Designing a minibinder against CueR

The surface this binder covers is mostly helical, with short stretches of loop, and mixes nonpolar side chains with charged ones. It belongs to CueR, an HTH-type transcriptional regulator from Vibrio hangzhouensis.

Target sequence: MAMINIREAAAQTKLTTKAIRYYEDKGVILSPARDINGYRIYSKEVLEQLTLVSNARKVGFSIEECKELVELAYKPTMTASEIKEKAHRKVCEIQEQIDRLSVVKAHLQQLVDNCPGDNSTYCPIVEEFKSRSESQD

Starting binder, 76 residues: DDRLFLRPSLFSFLMRRIRRTASPEQREARAFFIFLLFLKAVLQQGDDHGDDGDESAEAIFSFFSFFSSFLSRLSS

All structures and binding outcomes here are computed, not measured. Each design adds binder mutations to the best design so far and is compared with it. We begin with the starting binder, which the modelling cannot place reliably on CueR.

If we make F63->R + L71->W, do we lose affinity? Prediction: no, it stays about the same. These mutations put a charge and a larger ring into binder helix 3. The binder has no dependable position before or after, so there are no contacts to interpret. We keep the starting binder.

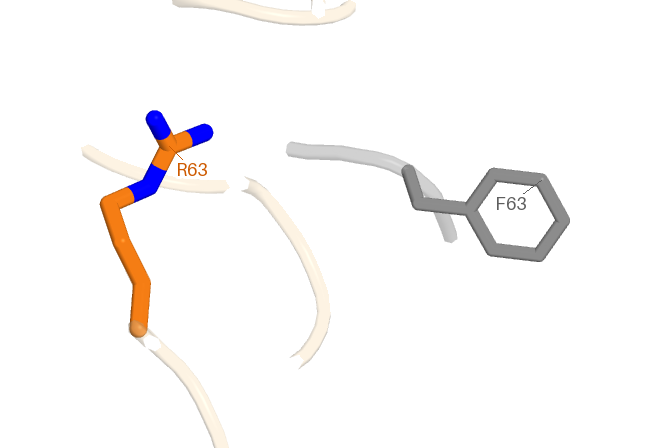
F63->R, with the old binder overlaid on the new pose and no target residue near enough to draw; close-ups show old side chains in gray, new ones in orange and target residues in blue. Throughout, dashed lines are the polar contacts of just the one model drawn; only those that persist from model to model count as bonds in the text.

Is the I60->V + F66->Y variant worth synthesizing if my goal is tighter binding? Prediction: probably not; binding looks unchanged. Trimming one side chain and adding a hydroxyl to another, again in helix 3, leaves the placement uncertain. Neither mutation is kept.

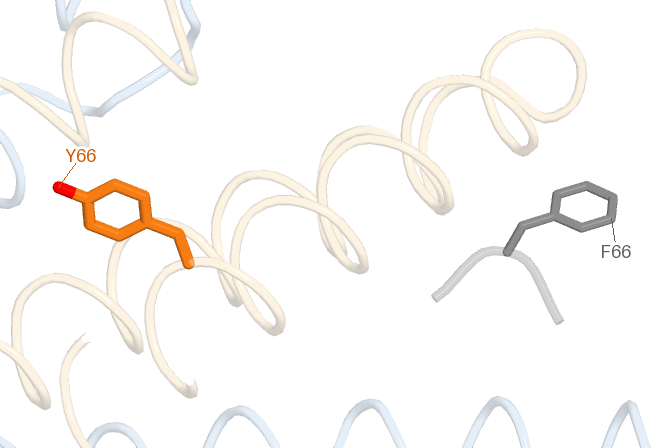
F66->Y, with the old binder overlaid on the new pose and no target residue near enough to draw.

Is binding lost with A22->M + I34->V? Prediction: no, it is gained. A credible complex now appears. M22, in a binder loop, lies against target A73, Y74 and P76, while V34 in helix 2 meets target L69 and L72. A long, flexible methionine and a compact valine plausibly suit these largely nonpolar patches, though their contributions cannot be separated. Both are carried forward.

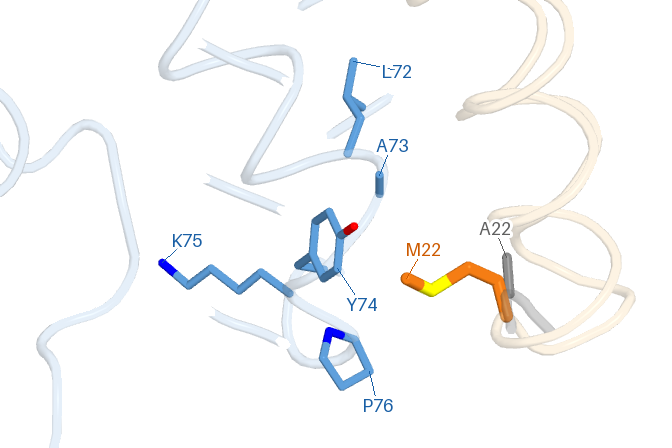
A22->M beside target L72, A73, Y74, K75 and P76.

If we make F33->L + F66->M, do we lose affinity? Prediction: no, we gain it. In helix 2, L33 keeps the phenylalanine's contacts with target L72, K86 and A87 but gives up K90. Nearby, binder Q26 reaches target I83, binder R30 shifts from I83 to M78, and binder L36 leaves target A87 and V91. The smaller leucine may let the helix settle differently. Position 66 has no lasting target contact either way. Both mutations stay.

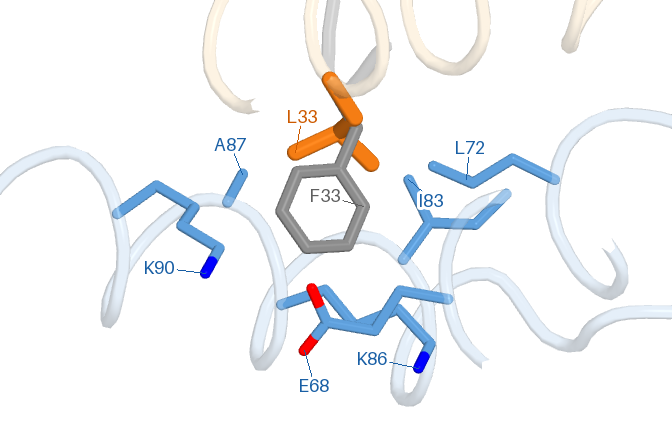
F33->L among target E68, L72, I83, K86, A87 and K90.

Is the D2->E + R7->L + S23->P + Q44->R variant worth synthesizing for tighter binding? Prediction: yes, likely worth it. In helix 1, R7 only grazed target V59, whereas L7 rests on V59 and F61, a sensible nonpolar match. Positions 23 and 44 had no stable contacts. Now loop residue P23 meets target P76, and R44 in helix 2 forms a salt bridge with target E65 and a hydrogen bond to the G60 backbone. Binder R30 also gains a hydrogen bond to the target E71 backbone, while position 2 stays out of contact. The gain belongs to the whole set, which is carried forward.

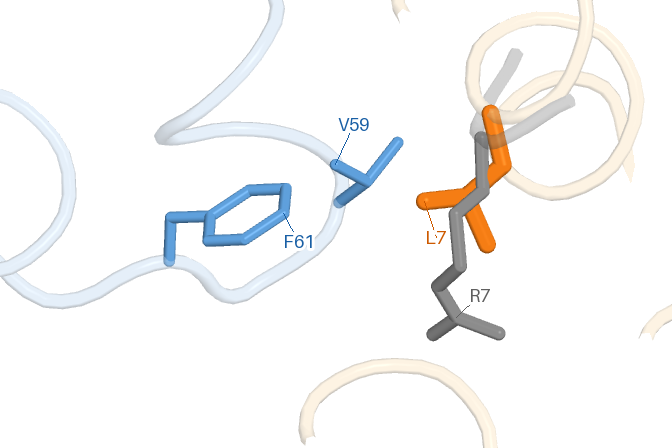
R7->L beside target V59 and F61.

Is binding lost with R3->V + L6->A + E28->L + L43->R? Prediction: no, it is roughly preserved. In helix 1, position 3 trades target K58 for V59, and A6 only brushes the V59 that leucine lay against. These changes may be minor or may offset each other. Positions 28 and 43 in helix 2 remain uninvolved. The best design so far stands.

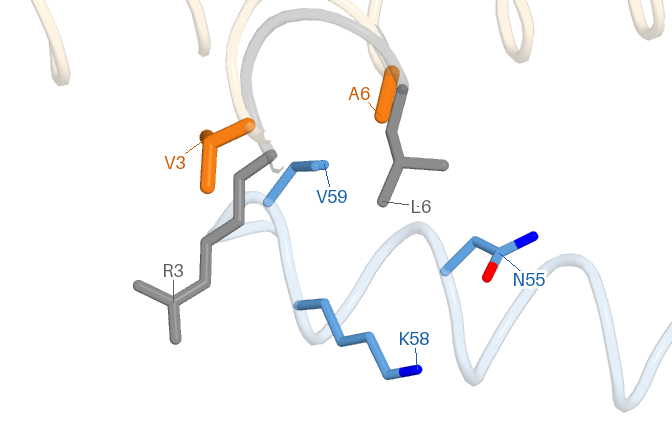
R3->V and L6->A near target N55, K58 and V59.

If we make L10->Q + T21->K + V34->L + L37->I, do we lose affinity? Prediction: yes, affinity falls. In helix 1, Q10 keeps target N55 but loses A56, and K21 loses threonine's light touch on target A73 and P76. In helix 2, L34 holds target L72 but not L69, while I37 keeps L69 and exchanges E65 for F61, E68 and K90. Binder I18 also leaves target A73. Binder L36 and K40 gain contacts, yet these do not rescue the design, perhaps because the nonpolar fit at 10 and 34 is poorer. The set is dropped.

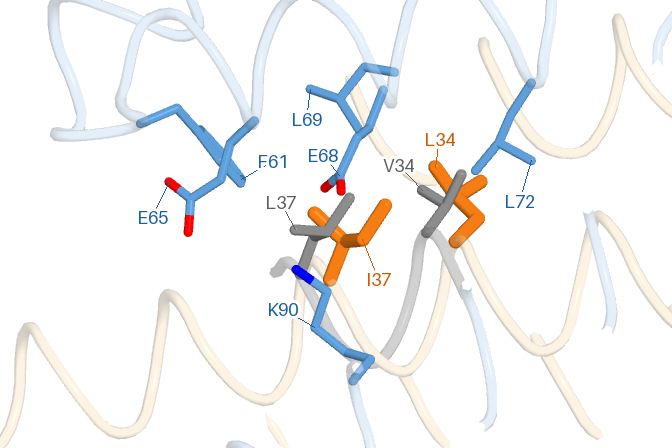
L37->I and V34->L with target F61, E65, E68, L69, L72 and K90.

Is the P8->K + L36->E + E58->Y + F61->Q variant worth synthesizing if I want tighter binding? Prediction: yes, it probably binds better. In helix 2, E36 lies against target K90 as leucine did and adds a salt bridge to it. That pairing may help, despite the like charge of nearby target E93 and the loss of binder K40's bridge to target E65. Binder positions 8, 58 and 61 make no persistent target contact, although removing a proline could steady helix 1. All four mutations are kept.

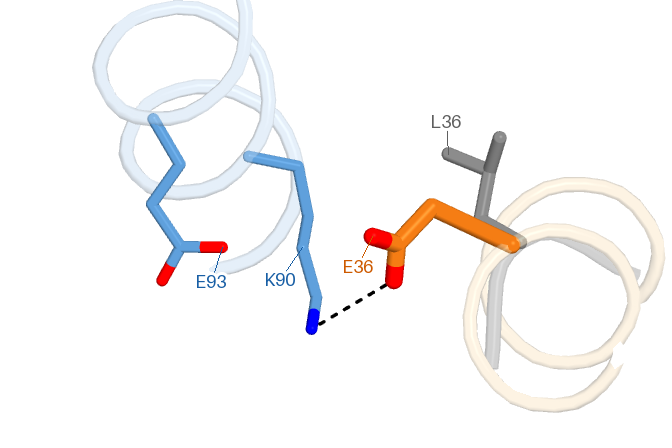
L36->E near target K90 and E93.

Is binding lost with R3->V + S12->A? Prediction: no, it holds about level. V3 still touches target V59 but cannot make arginine's hydrogen bond to that residue's backbone, which suggests the bond is dispensable. Position 12, also in helix 1, engages nothing on the target in either form. Neither mutation is adopted.

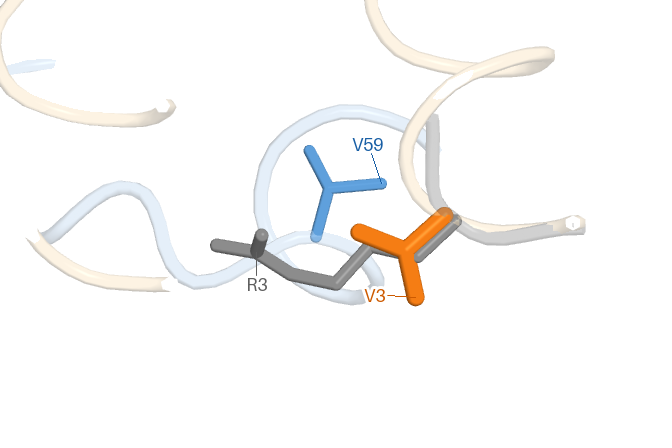
R3->V beside target V59.

If we make R3->Q + L6->Y + A29->H + F38->L, do we lose affinity? Prediction: yes, it drops. Q3 loses the same apparently dispensable hydrogen bond. Y6 keeps target N55 and V59 and bonds to the A56 backbone. In helix 2, H29 meets target I83 more fully than alanine did, and L38 retains target F61. However, binder L7, L10 and R17 lose contact with target V59, N55 and E48, respectively. One reading is that the bulky tyrosine displaces helix 1. We discard the set.

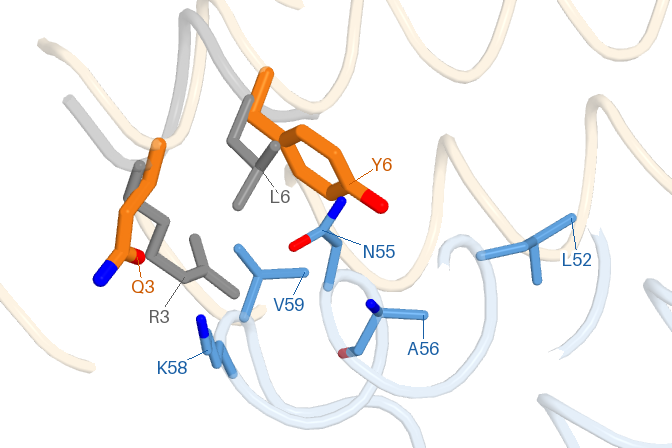
L6->Y and R3->Q with target L52, N55, A56, K58 and V59.

Is the F38->R + K40->E variant worth synthesizing for tighter binding? Prediction: no, it probably binds far worse. The binder no longer has a reliable placement. In helix 2, F38 lay against target F61, and K40 formed a salt bridge with target E93 despite sitting near K90. Putting a charge into an aromatic contact could be costly, as could facing E93 with another acid. Both mutations are rejected.

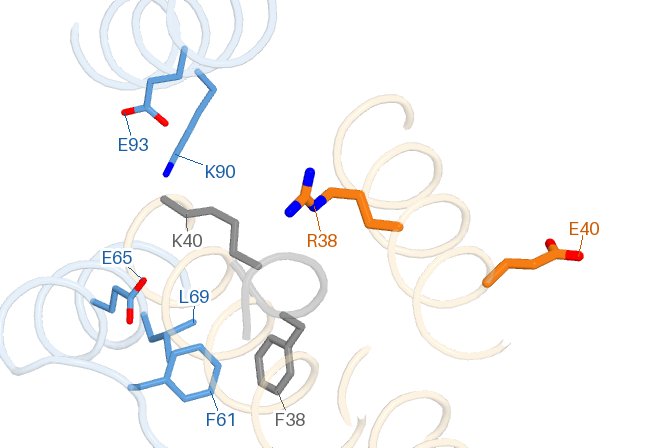
K40->E and F38->R overlaid on the earlier design's pose, with target F61, E65, L69, K90 and E93.

Is binding lost with L6->P + F13->L + R30->G + R44->I? Prediction: yes, it declines sharply. Again no trustworthy complex forms. R30, in helix 2, had hydrogen-bonded to the backbone of target E71, L72 and K75 and lain against L72, M78 and I83. Glycine offers none of this, and isoleucine cannot replace R44's polar links to target G60 and E65. L6 had met target N55 and V59, while F13 only skimmed Y74. Proline and glycine also tend to weaken helices, so several causes are possible. Nothing is kept.

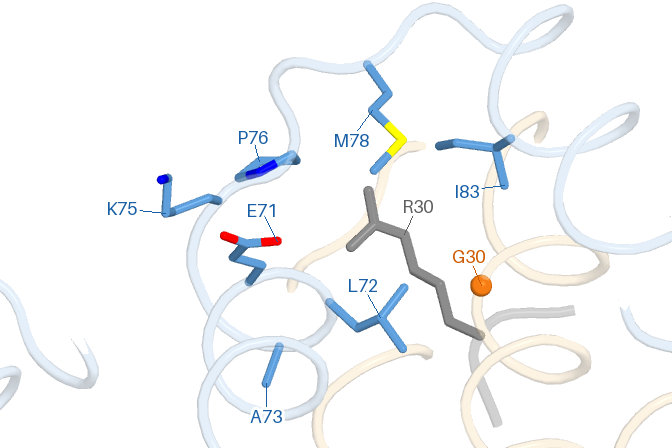
R30->G with target E71, L72, A73, K75, P76, M78 and I83.

If we make L7->F + F13->L + E36->L + L37->I, do we lose affinity? Prediction: yes, it weakens. F7 keeps target V59 and F61, L13 loses a faint contact with target Y74, and I37 adds target F61 to leucine's E65, E68 and L69. L36 still touches target K90, but without the salt bridge. That is the clearest loss and fits the earlier gain with E36, though the other mutations may contribute. The best design so far is unchanged.

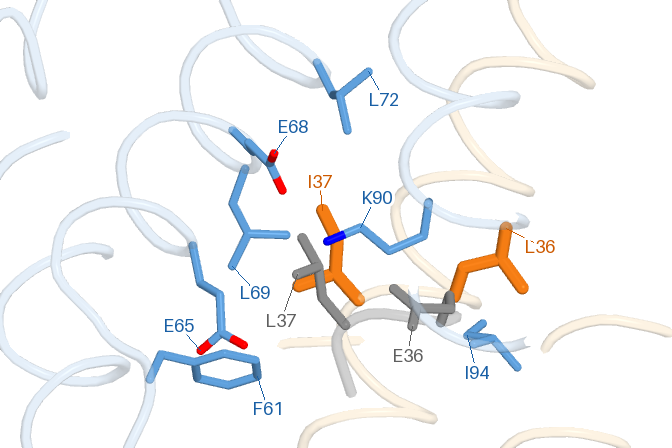
L37->I and E36->L with target F61, E65, E68, L69, L72, K90 and I94.

Is the P23->V + R30->M variant worth synthesizing if my goal is tighter binding? Prediction: no, it probably binds much more weakly. V23 loses target P76. M30 retains only target L72, giving up M78, I83 and arginine's backbone hydrogen bonds. Binder I18, M22 and V34 also lose target A73, Y74 and L69, respectively. Methionine is long but has no side-chain hydrogen-bond donor, so a lost anchor is a plausible cause, along with a looser loop without proline. Both are left behind.

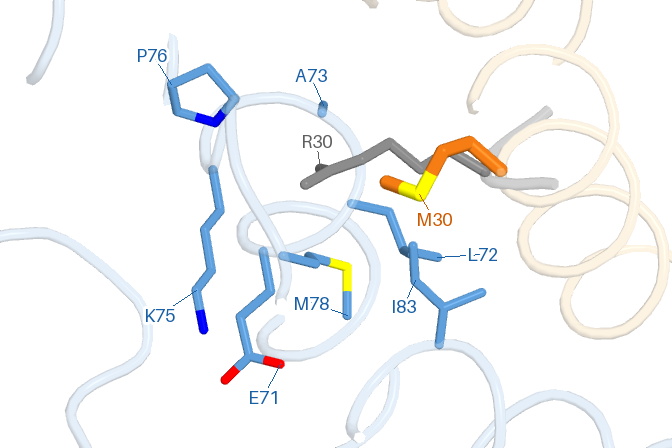
R30->M with target E71, L72, A73, K75, P76, M78 and I83.

Is binding lost with M22->V + L33->F? Prediction: yes, it declines. M22 spanned target A73 through P76, whereas the shorter V22 merely grazes L72. Binder I18, P23 and R30 lose target A73, P76 and I83, respectively. F33 touches the same target residues as L33, so the contacts point toward the loop, although the larger ring could also shift helix 2. We keep neither.

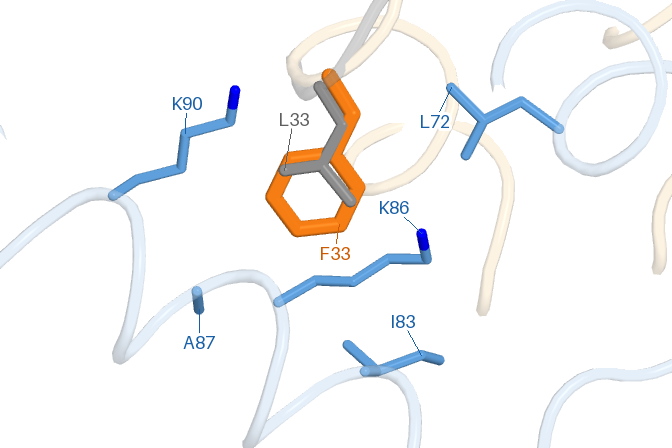
L33->F among target L72, I83, K86, A87 and K90.

If we make E36->Q + K40->I + A41->S + R44->D, do we lose affinity? Prediction: yes, affinity falls. Along helix 2, Q36 still touches target K90 but loses the salt bridge, I40 loses the bridge to target E93, and D44 loses both target E65 and the G60 backbone. S41 meets target F61 as alanine did. The lost charge pairs probably explain the decline, though none is tested alone. These mutations are not retained.

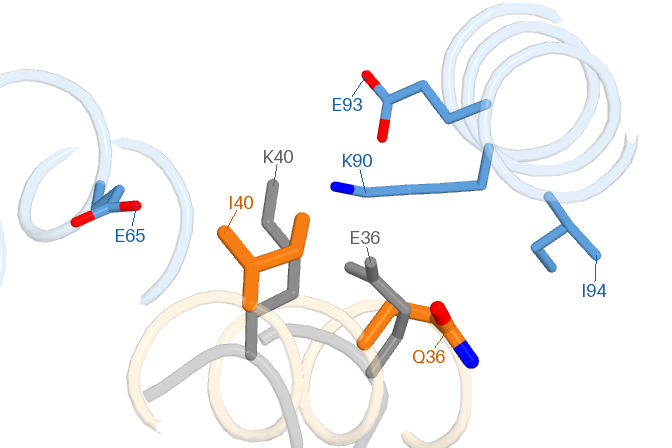
E36->Q and K40->I with target E65, K90, E93 and I94.

The best design overall is the one completed by P8->K + L36->E + E58->Y + F61->Q. It has a confidently modelled interface and is predicted to bind far better than the starting binder.

Final sequence: DERLFLLKSLFSFLMRRIRRTMPPEQREARAFLVFELFLKAVLRQGDDHGDDGDESAYAIQSFFSMFSSFLSRLSS

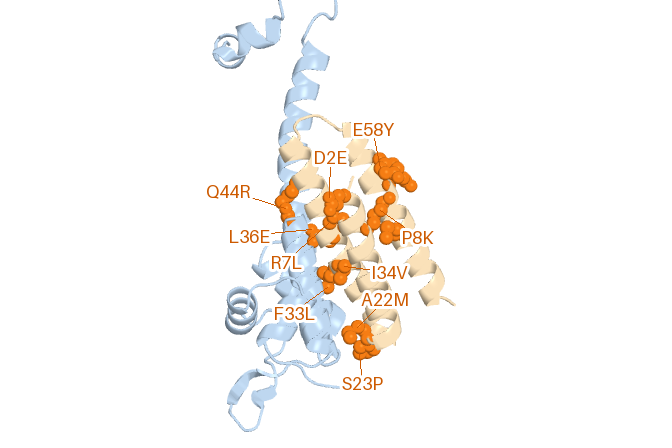
The final complex, with the target pale blue, the binder pale orange and side chains that differ from the start as orange spheres.

The predictions favor a nonpolar face spread over binder helices 1 and 2 and the loop between them. Leucines at binder 6, 7 and 10 cover target N55, A56, V59 and F61. Binder V34, L37 and F38 cover target L72, L69 and F61, with L33 reaching toward K86 and A87. In the loop, a long methionine at 22 and a proline at 23 suit the target stretch from A73 to P76.

Around this face, the predictions favor arginine at binder 30 to bond with the target backbone, and complementary charges: binder R17 with target E45 and E48, E36 with K90, K40 with E93, and R44 with E65. Position 3 appears tolerant, and helix 3 makes no steady contact. They disfavor replacing R30, shortening M22, putting a charge at 38, removing or reversing the charge pairs, and placing proline or glycine in the contacting helices. Because every design combines mutations, these preferences for single positions remain inferences.